The starting design is a 72-residue helical minibinder, set against a DUF2267 domain-containing protein from Kitasatospora.

Target: MGVNTVDYPAFLASVRTAGGYEDNQGADQAVRTVLGVLGERLGAGSAENLAAQLPEPAAEYAVPEDDQQAAGWGIEEFLTRLADLGDTTVDEAAIDASAVLGTVAESIDGGELNAVLSRLPTGYADYFGHPELA

Starting binder: MSEKEKREIRKILAEEIKELVRNGMFQAGLRIYFKYKLSEDEEIGKEVVEFMAEALEEQGGMSKEEFKSILQ

This is the structural model for those sequences.
Amino acid sequence: MGVNTVDYPAFLASVRTAGGYEDNQGADQAVRTVLGVLGERLGAGSAENLAAQLPEPAAEYAVPEDDQQAAGWGIEEFLTRLADLGDTTVDEAAIDASAVLGTVAESIDGGELNAVLSRLPTGYADYFGHPELA
Amino acid sequence: MSEKEKREIRKILAEEIKELVRNGMFQAGLRIYFKYKLSEDEEIGKEVVEFMAEALEEQGGMSKEEFKSILQ
Repeated sequence: MGVNTVDYPAFLASVRTAGGYEDNQGADQAVRTVLGVLGERLGAGSAENLAAQLPEPAAEYAVPEDDQQAAGWGIEEFLTRLADLGDTTVDEAAIDASAVLGTVAESIDGGELNAVLSRLPTGYADYFGHPELA
Repeated sequence: MSEKEKREIRKILAEEIKELVRNGMFQAGLRIYFKYKLSEDEEIGKEVVEFMAEALEEQGGMSKEEFKSILQ
């Protein structure tokens, strides 16, 4: 049932498999980078709602440090920020985003997924594995 | 560097990517693919992408279709 009962080792194993990461450290780094930037995109309130359905430490990664307002980034800027933070290319960041966000979509209930996607502009839904919800 | 030399280098890199992927080092192969812009050679790029896509799908990762769509 992809609700907030998933523990982090299971979440991380799914991410690792989805993105072809060679070890848990690489997968964990991808989770931290993607969720950190997503939390900034969503803003503190929305990020906290999402985090409530994620296991620790993923929940902590997703919540901005301060009472941050949502940003306005489209998918291209989102991927650029992932690439900058992760010191990768935008194309590599796209793989990370797909692996992590796809796993998030499987781990949270449909109502929360809809809430997250409703706050995001065109293009993000593809990375959650739901191109039809663009 | 001549176009013939570029193609020969890309062939070498393609074989290196395949070896890395066979040894479970998928992300290392992916980094080489992007860093050296293998997509600029349509024939070699398609061959490498198909190899990587199949390997990722066989291990239970994202589908070939999803992987290929991300790589453009």

Binder residues 25 to 28, leading into helix 2, lie along the target's G19 to E22, while binder Q59 and M62 hydrogen-bond to the backbone at target T17 and A18. The binder's L30, F34, F67, I70 and L71 cover a helical stretch from target D91 to I95. All structures here are models, so every effect on binding is a prediction, not a measurement.

The first round is Q27→R. Binder Q27 hydrogen-bonds to the backbone of target G19, rests on Y21 and makes a backbone hydrogen bond to E22. Predicted affinity rises sharply, and this variant becomes the incumbent. R27 keeps those contacts, packs against G20 and E22, and forms a salt bridge with target D96. Arginine seems long enough to lie along the loop and still bring its charge to the acidic helix.

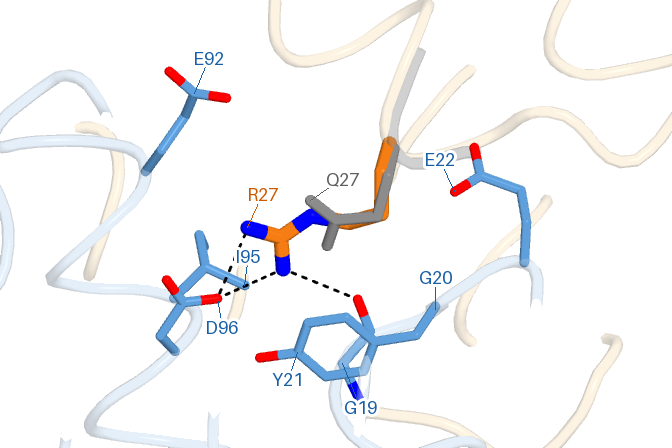
Q27→R near target G19 to E22 and D96, with the old side chain gray, the new one orange and the target blue. In every panel, a dashed line is a polar contact in that particular model; the discussion ignores those that don't recur across predictions.

Next, F26→Y comes with A28→G. Binder F26 rests on target G20, and both residues make backbone hydrogen bonds to E22. The pair performs far worse than the incumbent in prediction, and the model cannot place the binder reliably. Glycine may loosen the start of helix 2, or the added hydroxyl may fit poorly; the two cannot be separated.

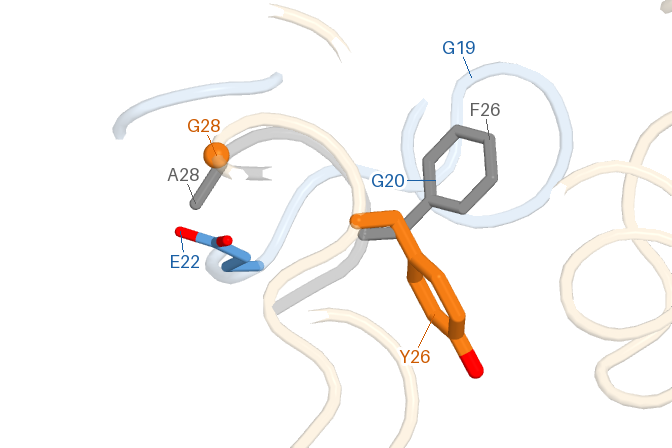
F26→Y and A28→G beside target G19, G20 and E22.

R27→Q is then paired with G61→D. Binder R27 spans the target's loop and D96, while G61, in a binder loop, just grazes T17 and A18. The binding outlook is strongly negative, with no trustworthy arrangement of the complex. Giving up the arginine presumably undoes its benefit, though an aspartate in place of a flexible glycine could also hurt.

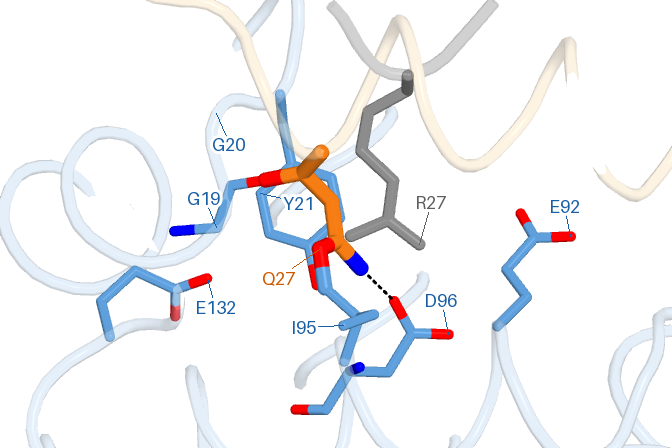
R27→Q with target G19, G20, Y21 and D96.

L71→M alters a helix 4 residue that lies against target I95. Predicted affinity is maintained, and the incumbent stays. Methionine only brushes I95, which suggests that close packing from this position is not critical.

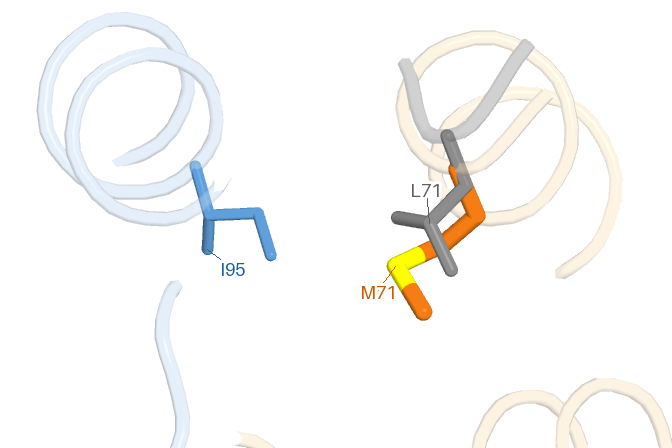
L71→M next to target I95.

R27→A shortens the side chain that runs along target G19 to E22 and pairs with D96. The variant is predicted to perform far worse than the incumbent, and its placement becomes uncertain. Alanine could still make the backbone hydrogen bond to E22, so the loss points to arginine's reach and charge.

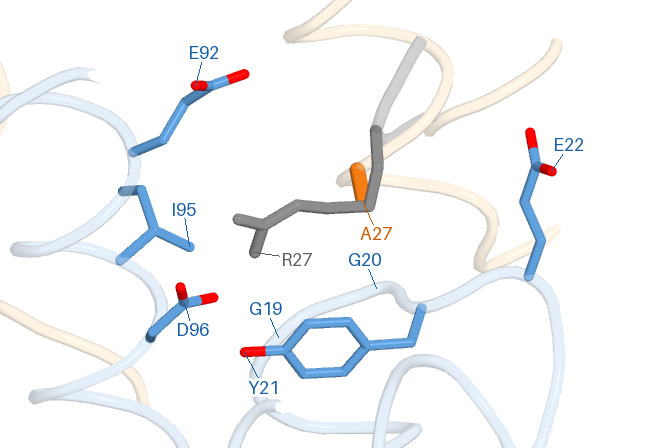
R27→A with target G19 to E22 and D96.

E66→K reverses a charge on helix 4. Binder E66 hydrogen-bonded to target S98 at the start, but has no stable partner in the incumbent. The binding outlook is positive, and the replacement is carried forward with R27. K66 hydrogen-bonds to the backbone of target D126, and a positive side chain probably suits the surroundings of that aspartate better than a negative one.

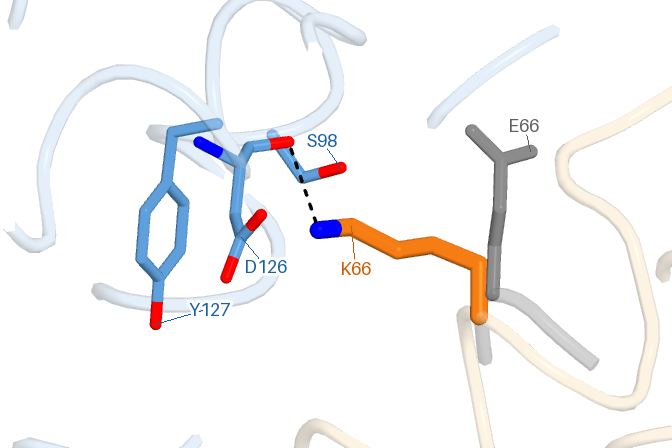
E66→K near target S98, D126 and Y127.

The next round combines K4→E in helix 1 with K35→E in helix 2, where neither lysine makes lasting contact with the target. Predicted affinity is essentially unchanged, and neither replacement is kept. E4 stays clear of the interface, while E35 comes near the negative charge of target E92 with no evident net penalty.

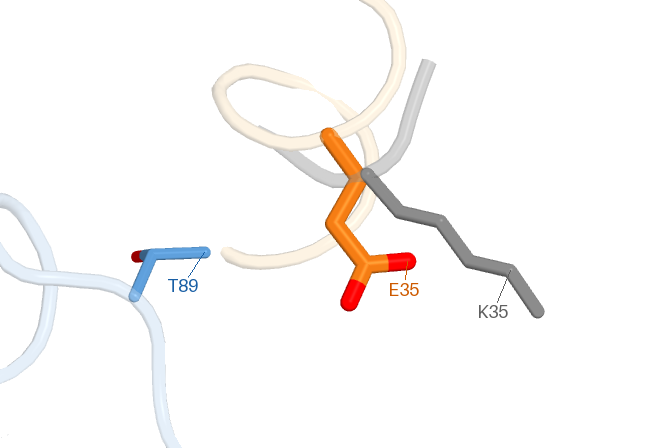
K35→E with target T89.

M25→D changes the loop residue that leans on target E22. The variant performs worse than the incumbent in the model. D25 puts a carboxylate close to that of E22, so repulsion and the loss of methionine's packing are the likely costs.

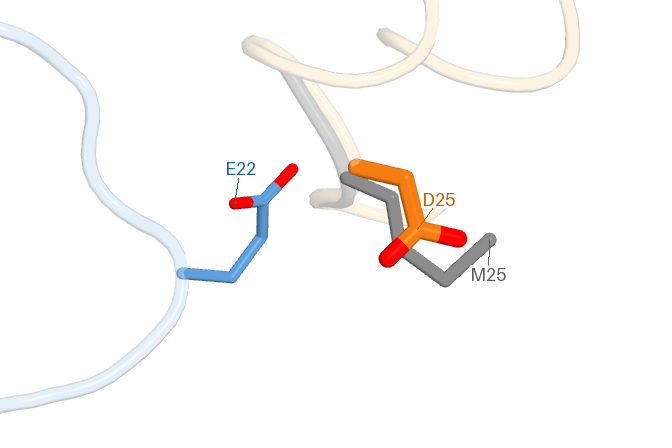
M25→D beside target E22.

K66→F replaces the lysine that hydrogen-bonds to the backbone of target D126. The binding outlook is negative, so the lysine stays. F66 packs against S98, D126 and Y127, and binder R27 picks up a hydrogen bond to Y21, but these apparently do not compensate. Like the earlier glutamate, phenylalanine offers neither a positive charge nor a side-chain hydrogen-bond donor.

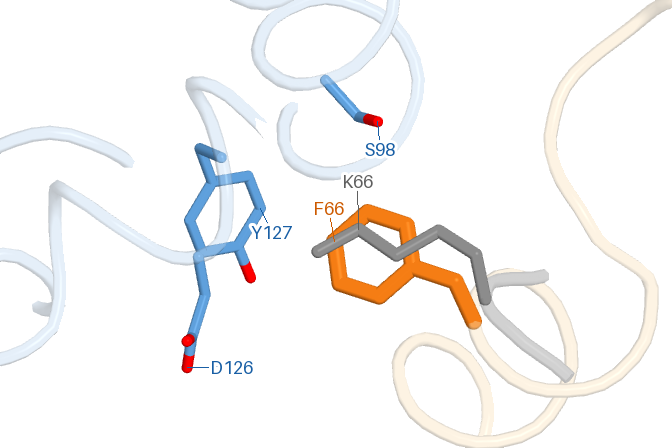
K66→F against target S98, D126 and Y127.

L30→G and I70→F are tried together. Binder L30 now only skims target I95, while I70 sits on A94 and I95. Predicted affinity falls steeply. G30 has no stable contact, and F70 lies on S98 and Y127 instead of A94 and I95. Binder R27 also loses its packing on E22, and K66 its hydrogen bond to D126. Glycine may weaken helix 2, or the ring may shift the fit, and neither can be blamed alone.

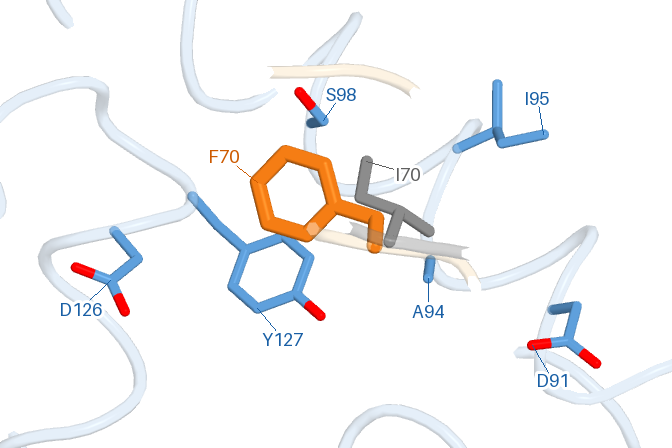
I70→F among target A94, I95, S98 and Y127.

L30→H comes with M62→L. Binder L30 is in light contact with target I95, and M62 makes a backbone-to-backbone hydrogen bond with A18. The pair is predicted to perform far worse than the incumbent, with no dependable docking. Leucine could make the same backbone bond, so the contacts offer little explanation. Both poor results involving position 30 remove its leucine, which may support the binder's fold, but each includes a second replacement.

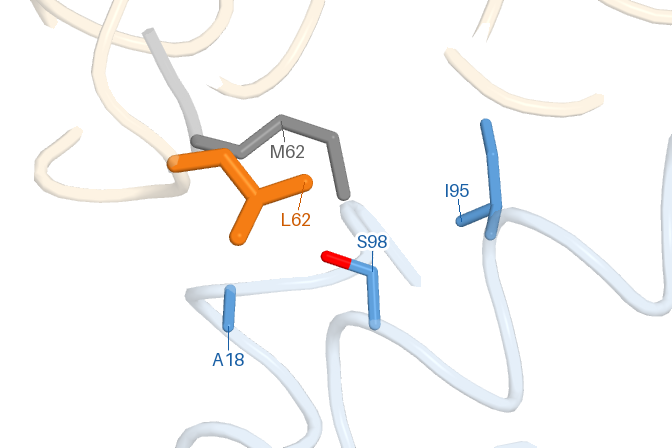
M62→L near target A18, I95 and S98.

Q59→N shortens a helix 3 side chain that, in the incumbent, only grazes target T17 and G20. The binding outlook is neutral, and Q59 is retained. N59 still brushes T17, as one might expect of a conservative change at the edge of the interface.

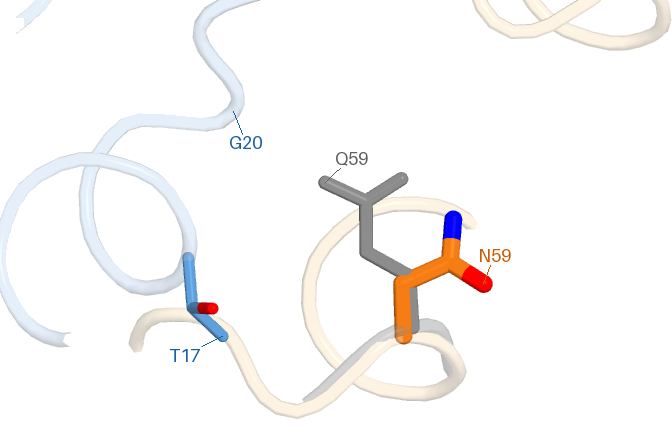
Q59→N beside target T17 and G20.

F34→K replaces the ring that lies over target D91 and E92. Predicted affinity holds about level, so the incumbent stands. K34 packs against T89 and D91 and forms a salt bridge with D91. Elsewhere, binder R27 gains a hydrogen bond to Y21, L30 meets E92, and K66 forms a salt bridge with D126. The added contacts bring no clear gain, perhaps because exposed ion pairs must compete with water.

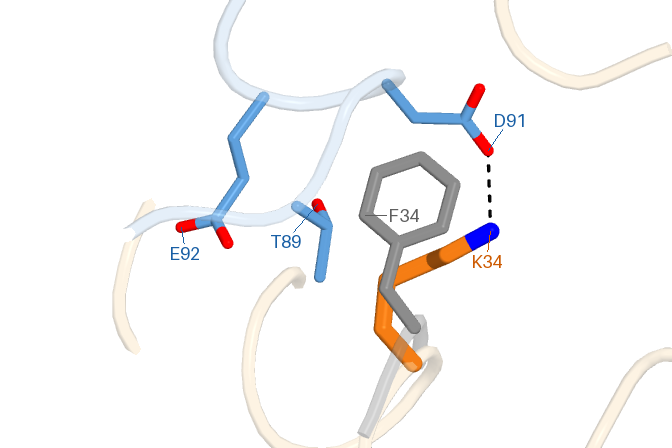
F34→K with target T89, D91 and E92.

R27→S puts a small polar residue in place of the arginine, which here touches target I95 as well as the loop and D96. The variant performs far worse than the incumbent in prediction, and the model settles on no convincing complex. Serine can hydrogen-bond, but like alanine and glutamine it lacks arginine's length and charge.

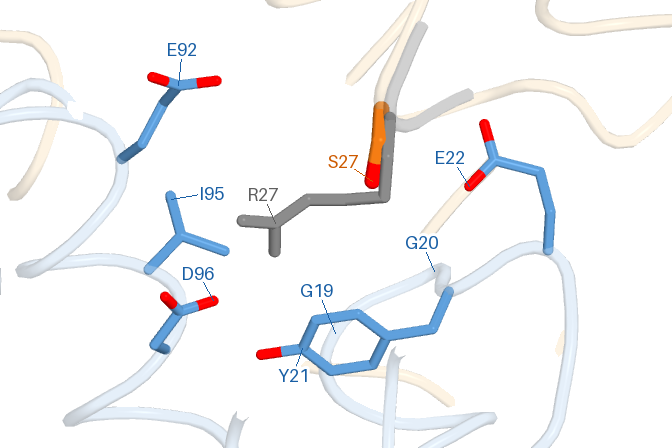
R27→S with target G19 to E22, I95 and D96.

I70→Y enlarges the side chain resting on target A94 and I95. The binding outlook is neutral, and isoleucine stays. Y70 keeps both contacts, extends to S98 and Y127 and hydrogen-bonds to S98, while binder K66 gains a salt bridge with D126. A ring evidently can fit here, which suggests that bulk alone does not explain the L30→G and I70→F result.

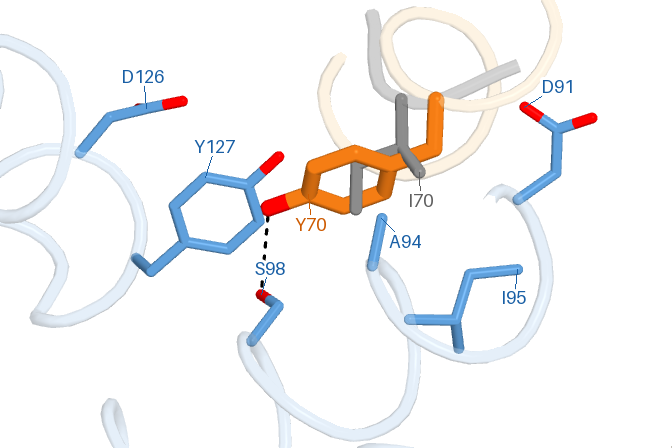
I70→Y among target A94, I95, S98 and Y127.

F34→I is combined with K35→E. Binder F34 covers target D91 and E92, and K35 has no stable partner. Predicted affinity increases, and the pair becomes the incumbent. I34 packs on T89 as well as D91 and E92, binder L71 now meets D91, and E35 again sits near the like charge of E92. Since K35→E was neutral alongside K4→E, a snugger fit of the compact isoleucine is the more plausible cause, but F34→I is never tested alone.

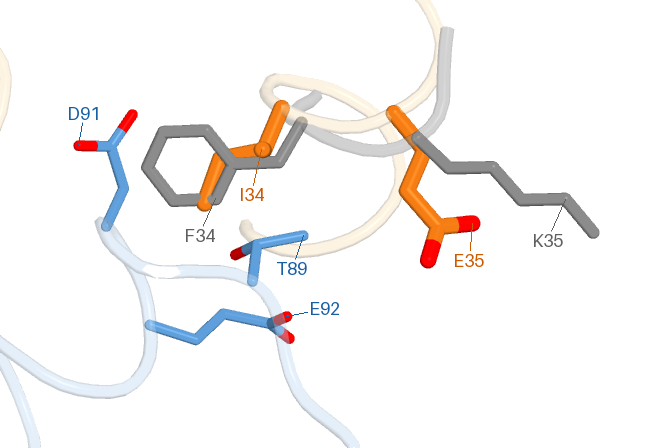
F34→I and K35→E near target T89, D91 and E92.

The best design overall carries Q27→R, F34→I, K35→E and E66→K. It is predicted to bind far better than the start, and its interface is modelled with confidence.

Final binder: MSEKEKREIRKILAEEIKELVRNGMFRAGLRIYIEYKLSEDEEIGKEVVEFMAEALEEQGGMSKEKFKSILQ

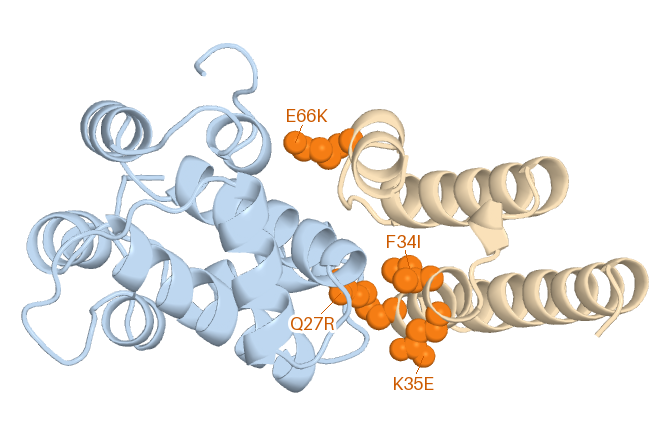
The final complex, with the target pale blue, the binder pale orange and the side chains that differ from the start as orange spheres.

The predictions favor, above all, arginine at binder position 27, lying along target G19 to E22 and pairing with D96. They also favor lysine at 66, facing target D126. In the final model, binder R31 adds a salt bridge with E92, though it is never varied. Binder M62, F67 and I70 form a nonpolar cover over target I95, and the backbones of A28 and M62 hold E22 and A18. Over target T89, D91 and E92, the favored residue is isoleucine at 34, with the caveat that it comes with E35.

The models argue against a short or uncharged residue at 27, an acid at 25 beside target E22, and glutamate or phenylalanine at 66. Binder F26, A28, L30, G61 and M62 are prudent to keep, although the evidence comes only from paired replacements. Asparagine at 59, tyrosine at 70, methionine at 71 and lysine at 34 are tolerated without predicted gain, so extra contacts alone are no reason to expect tighter binding.